Biochemist: A histidine juts from a beta strand of our target, holo-[acyl-carrier-protein] synthase from Actinomycetota, where a designed nanobody is modelled to sit.

The target is: MIRGIGVDIVDLARFTRQVERTPGLIPRLFAVGERGLPVHSLAGRFAAKEALIKALGDSVGTTWQELEIASDAHGNPGFVLHPSLTAVMASRGITSLHVTMTHDAGVACAFVVVEGDA

The starting binder is: QVQLVESGGGMVQPGGSLRLSCAASGFAISKSNMSWVRRAPGKGPEWVSTIMKRDGPASYADSVKGRFTISRDNAKNTLYLQMNSLKPEDTALYYCTAGLNETVDGHSILRAYWGQGTQVTVSS

The predicted pose of the binder on its target:
Amino acid sequence: MIRGIGVDIVDLARFTRQVERTPGLIPRLFAVGERGLPVHSLAGRFAAKEALIKALGDSVGTTWQELEIASDAHGNPGFVLHPSLTAVMASRGITSLHVTMTHDAGVACAFVVVEGDA
Amino acid sequence: QVQLVESGGGMVQPGGSLRLSCAASGFAISKSNMSWVRRAPGKGPEWVSTIMKRDGPASYADSVKGRFTISRDNAKNTLYLQMNSLKPEDTALYYCTAGLNETVDGHSILRAYWGQGTQVTVSS
Repeated sequence: MIRGIGVDIVDLARFTRQVERTPGLIPRLFAVGERGLPVHSLAGRFAAKEALIKALGDSVGTTWQELEIASDAHGNPGFVLHPSLTAVMASRGITSLHVTMTHDAGVACAFVVVEGDA
Repeated sequence: QVQLVESGGGMVQPGGSLRLSCAASGFAISKSNMSWVRRAPGKGPEWVSTIMKRDGPASYADSVKGRFTISRDNAKNTLYLQMNSLKPEDTALYYCTAGLNETVDGHSILRAYWGQGTQVTVSS
């Protein structure tokens, strides 16, 4: 059963300027394993983190770094099950997270669905 | 079919030890982050410990650091939690959990699987 849906759009040019102007932004928003990615990929991952927060309804109990996204062997990005995310999913009866991302027309967009049993 | 089955719980006096086991089937535990989560009476779930996939590092909640050790045996496909110096506050139903990623056309799914739990009771 769908328990939440979130979407977020990030302007790539604005995100790039924010990263360039603010040296501590990348370590504040991204896990160590994410920080080596190109800025357009970071923008997509930031959109995914925002979309997940919207799908959950708030960010209580998590940090930006704990909403980590990693690529599988086929390059498909998916959420990493960190301890805080485990606790949030359990407390809300959420059993799965769906995510997809795309880039077009100067923006990154991410869409998240959270599901629970019944 | 993915299954997680916990065992090894029981009643123990304060200061005692228990070793919990989680037998996994339907996936290789080496490819997943594996966690222990506990639920004390009247409380929500509390994360206890995680061991990262592919022989990655272990991490612990502050309340159990130095007393609990998470480990796994990939050949037996079994996760363990060694619990030493047990306190009454450790009384809870202990769950094993795994996050598995599925790739489908157009998106990725992270699924959380849970066992039924094993009861640990620490009382004098």

How do they meet?

Structural biologist: Numbering each chain sequentially, that histidine is target H98. The binder's CDR3 loop pairs with its strand, backbone to backbone, while the framework covers the target helix from P83 to S91. All structures and binding outcomes here are computational estimates, not measurements.

Biochemist: Binder I109 rests against target H98. Suppose I109V were introduced. What would happen to binding?

Structural biologist: It is predicted to improve, and this becomes the running best. Valine keeps the H98 contact. Elsewhere, binder T50 meets target P83, and binder H107 leaves target T100. The smaller side chain may let the binder settle differently.

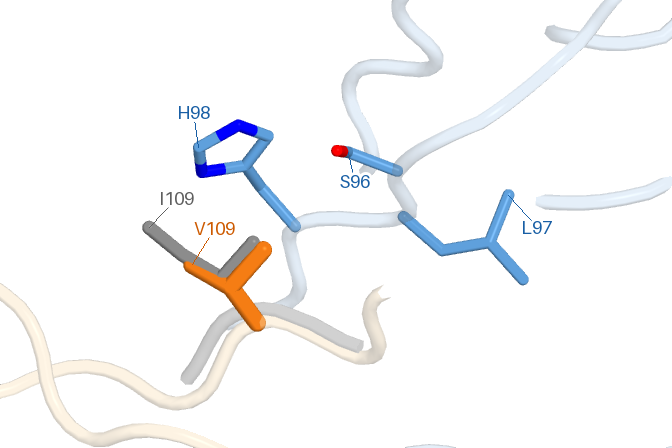
I109V beside target S96, L97 and H98, with the old side chain gray, the new one orange and target residues blue. Throughout, dashed lines are the polar contacts of just the one model drawn; the text counts only contacts that most of the models share.

Biochemist: Binder G99 only grazes target L81. Is G99V worth synthesizing if my goal is tighter predicted binding?

Structural biologist: No, it is predicted to bind far worse. No reliable pose emerges, so I can only infer that the loop needs glycine's small size or backbone freedom.

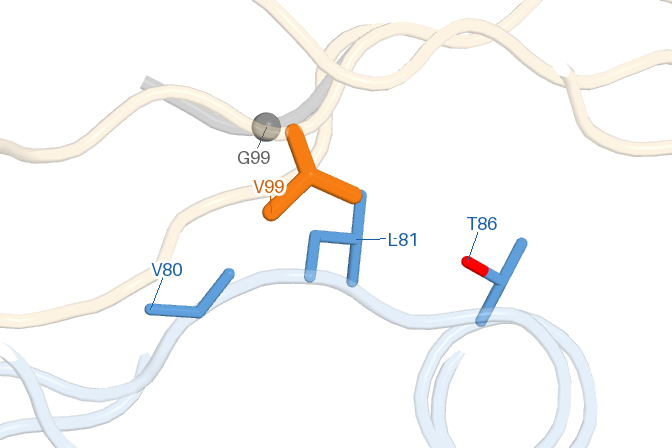
G99V laid onto the earlier design's pose, near target V80, L81 and T86.

Biochemist: Binder L110 nestles among target F79, L81 and L97, pairing with the L97 backbone. Does L110V cost us anything?

Structural biologist: Yes, a large loss of binding is predicted. This variant cannot be placed with confidence. Valine is presumably too short to fill that hydrophobic patch.

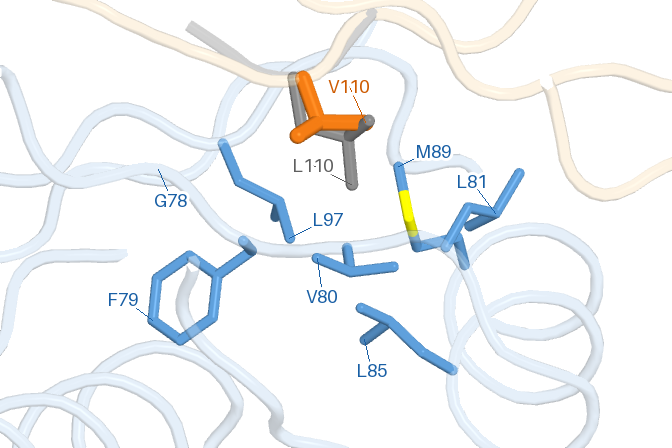
L110V superimposed on the earlier design's pose, with target residues including F79, L81 and L97.

Biochemist: Binder A112 makes a backbone hydrogen bond with target T95. Would swapping the running best for A112M improve our hit?

Structural biologist: Yes, the predicted improvement is large, and it carries forward. Methionine keeps that bond and reaches target L81 and M89, probably burying hydrophobic surface that alanine leaves open. Binder W47 also gains target T86, while binder P45 loses target S91 and binder R111 loses a hydrogen bond to target S96.

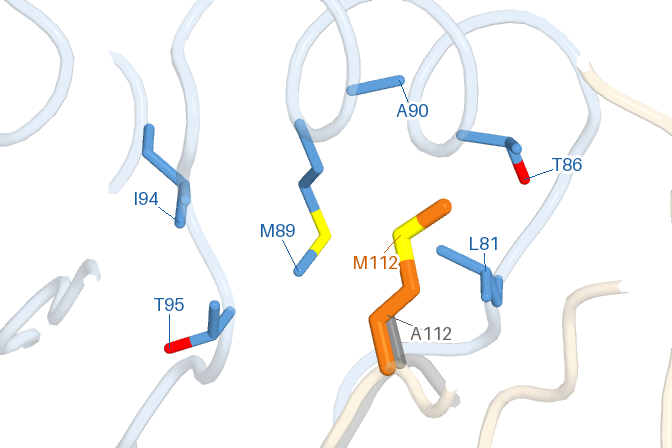
A112M among target residues including L81, M89 and T95.

Biochemist: Binder T103 now just brushes target N76. How does T103R stack up against the running best?

Structural biologist: Ahead in predicted binding, so it takes over. Arginine lies against N76 and hydrogen-bonds to it, suggesting that its reach and polar tip help. Binder N101 also gains contact with target G78, and binder S108 bonds to the target P77 backbone.

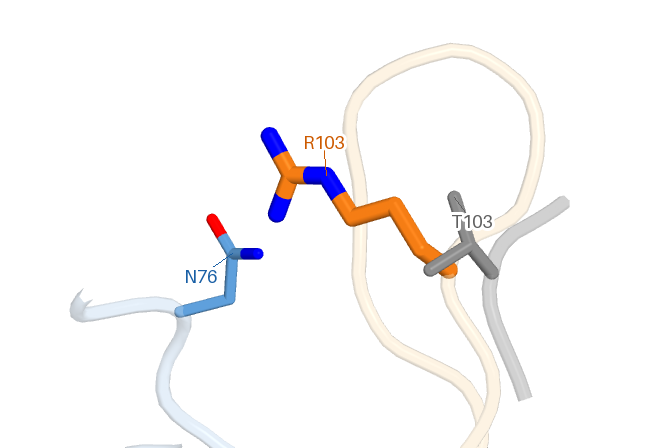
T103R beside target N76.

Biochemist: Suppose R103Y replaced that arginine, with its packing and hydrogen bond to target N76. What would happen?

Structural biologist: Little change in binding is expected, so arginine stays. Tyrosine leans on N76 without the hydrogen bond, and binder N101 loses target G78. Reaching N76 may therefore matter more than bonding to it.

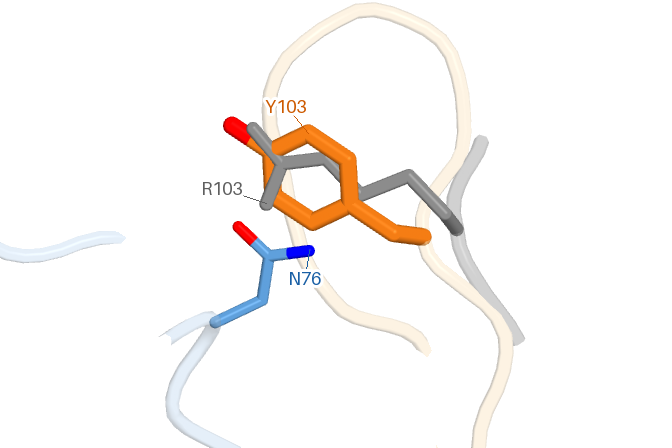
R103Y beside target N76.

Biochemist: Binder N101 touches target G78 and hydrogen-bonds to the F79 backbone. Is N101S worth making, judging by predicted binding?

Structural biologist: No, it is expected to bind worse. Serine, apparently too short, finds no lasting contact. Binder S108 loses its bonds to target P77 and V99, and binder R103 its packing against target N76. New contacts from binder S108, R111 and M112 to target D72, S96 and T95, respectively, do not seem to compensate.

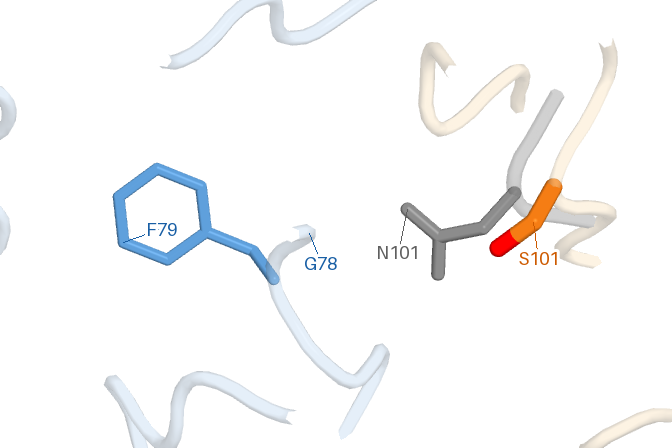
N101S near target G78 and F79.

Biochemist: Binder H107 presses against target H98 and hydrogen-bonds to it. Does H107L cost us any binding?

Structural biologist: Yes, a great deal, by prediction. Leucine loses both interactions and merely skims target T100. It likely suits H98 poorly because it has neither a flat ring nor polar side-chain atoms.

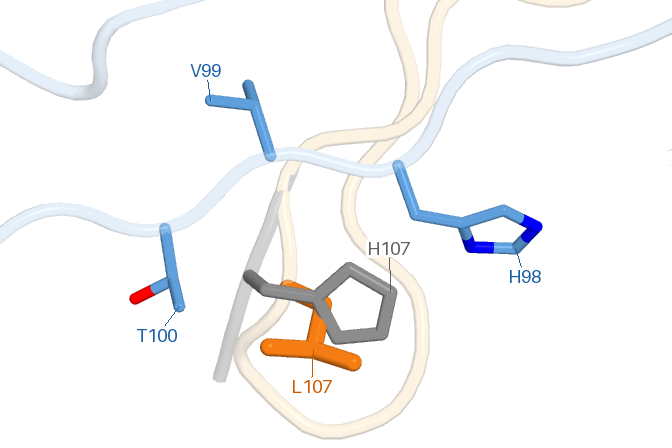
H107L alongside target H98, V99 and T100.

Biochemist: Binder A98 has only glancing contact with target L81. Would switching to A98I improve our hit?

Structural biologist: No, it is predicted to be a lateral change, so alanine remains. Isoleucine hardly reaches L81 either, so its extra bulk probably adds little to the interface.

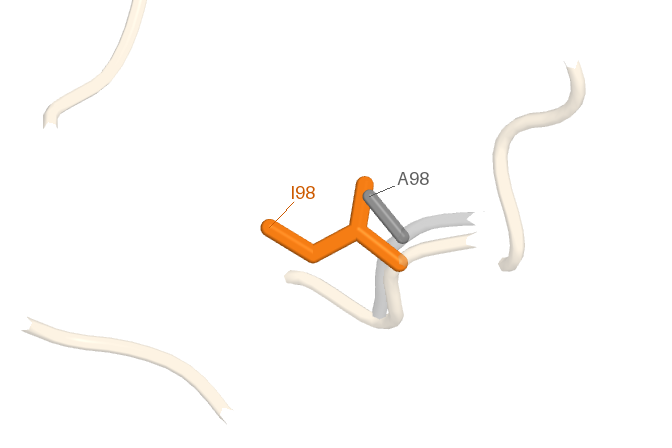
A98I, with no target residue close enough to be drawn.

Biochemist: Binder M112 lies against target L81 and M89 and pairs with the T95 backbone. How does M112S compare with the running best?

Structural biologist: Far behind in computed binding. Serine keeps the backbone bond and touches T95, but gives up L81 and M89. As with alanine, the missing hydrophobic reach is the likely cause.

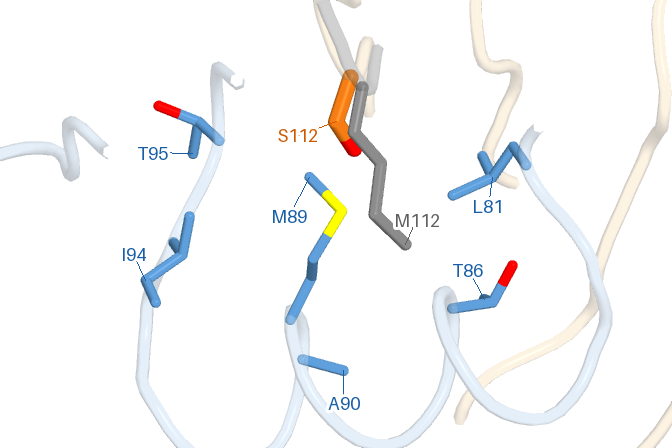
M112S with nearby target residues including L81, M89 and T95.

Biochemist: Binder T50, in CDR2, sits against target P83. Suppose we introduced T50P. What would binding do?

Structural biologist: It is predicted to weaken greatly. Proline still touches P83, and binder M112 gains target T86, but binder V37 and N101 lose target A90 and G78, respectively. These shifts don't clearly explain so large a drop. Proline, lacking a backbone NH, may disturb the binder's own strand.

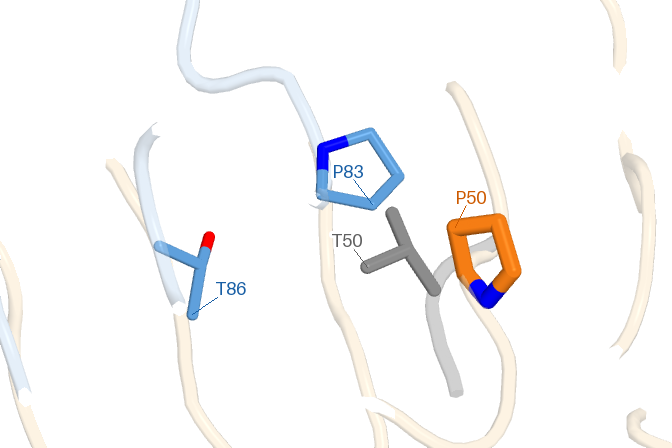
T50P near target P83 and T86.

Biochemist: Binder S108 hydrogen-bonds to the target P77 backbone and pairs with the backbone of target V99. Is S108M worth synthesizing if I want tighter predicted binding?

Structural biologist: Probably not; predicted binding looks unchanged, and serine stays. Methionine keeps the V99 pairing and trades the P77 bond for packing against target N76 and P77, perhaps an even exchange.

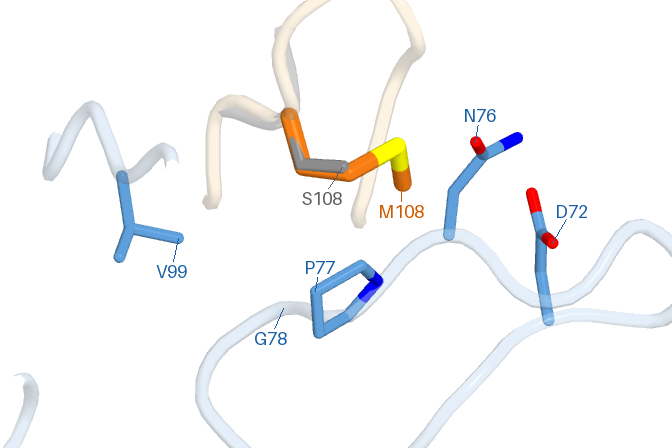
S108M among target residues including N76, P77 and V99.

Biochemist: Back to binder H107, with its packing and hydrogen bond to target H98. Does H107F cost us anything?

Structural biologist: Yes, binding is expected to fall, though less than with leucine. Phenylalanine still lies against H98 but cannot make the hydrogen bond. That suggests both the ring and its polarity contribute.

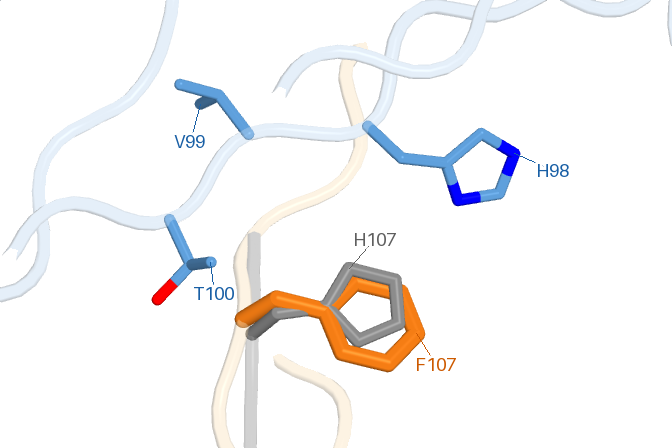
H107F alongside target H98, V99 and T100.

Biochemist: Binder M112 spans target L81 and M89 while bonding to the T95 backbone. Would swapping the running best for M112L improve our hit?

Structural biologist: No, the prediction is a setback. Leucine retains M89 and the backbone bond but misses L81. Hydrophobicity alone seems insufficient; methionine's longer, unbranched chain probably lets it reach both.

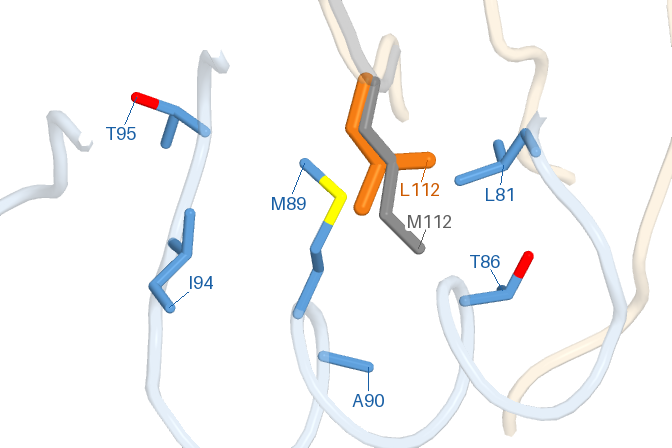
M112L with target residues including L81, M89 and T95.

Biochemist: Binder N33, in CDR1, hydrogen-bonds to the target L81 backbone. How does N33S stack up?

Structural biologist: Roughly level in modelled binding, so it isn't adopted. Serine keeps the bond and also nudges against L81, while binder S59 meets target P83. Either polar side chain seems able to serve here.

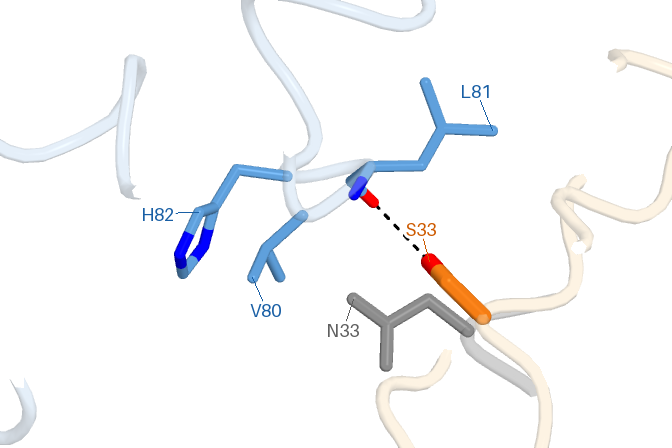
N33S near target V80, L81 and H82.

Biochemist: Which design is best overall?

Structural biologist: The one carrying the substitutions I109V, A112M and T103R. It has a confidently modelled interface and is predicted to bind far better than the start.

Its sequence is: QVQLVESGGGMVQPGGSLRLSCAASGFAISKSNMSWVRRAPGKGPEWVSTIMKRDGPASYADSVKGRFTISRDNAKNTLYLQMNSLKPEDTALYYCTAGLNERVDGHSVLRMYWGQGTQVTVSS

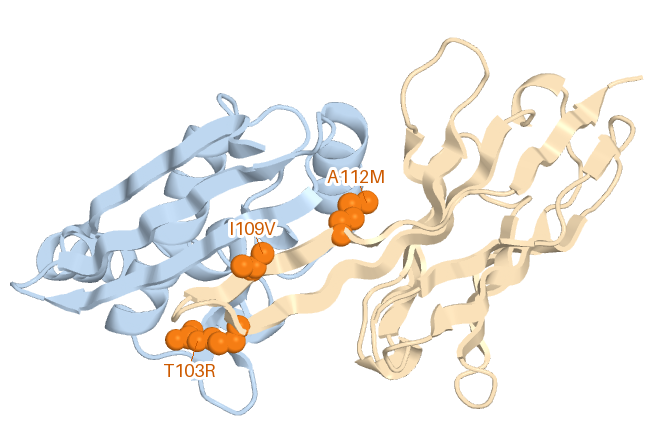
The whole final complex, with the target pale blue, the binder pale orange and side chains that differ from the start as orange spheres.

Biochemist: So what does this target want from a binder?

Structural biologist: The predictions favor a CDR3 whose backbone at 108, 110 and 112 pairs with target V99, L97 and T95, and whose side chains fill the neighboring hydrophobic patch. That means leucine at binder 110, against target F79, L81 and L97, and methionine at binder 112, reaching target L81 and M89.

Around that core, they favor histidine at binder 107 and valine at 109 against target H98, asparagine at binder 101 for the target F79 backbone, and a long side chain at binder 103, arginine or tyrosine, for target N76. Binder framework residues V37, P45, W47 and W114 cover the target helix, though no variant tests them.

The substitutions at binder 33, 98 and 108 look tolerated but bring no predicted gain. The predictions argue against shortening binder 101, 110 or 112, replacing H107 with a nonpolar residue, adding bulk at G99, or putting proline at 50.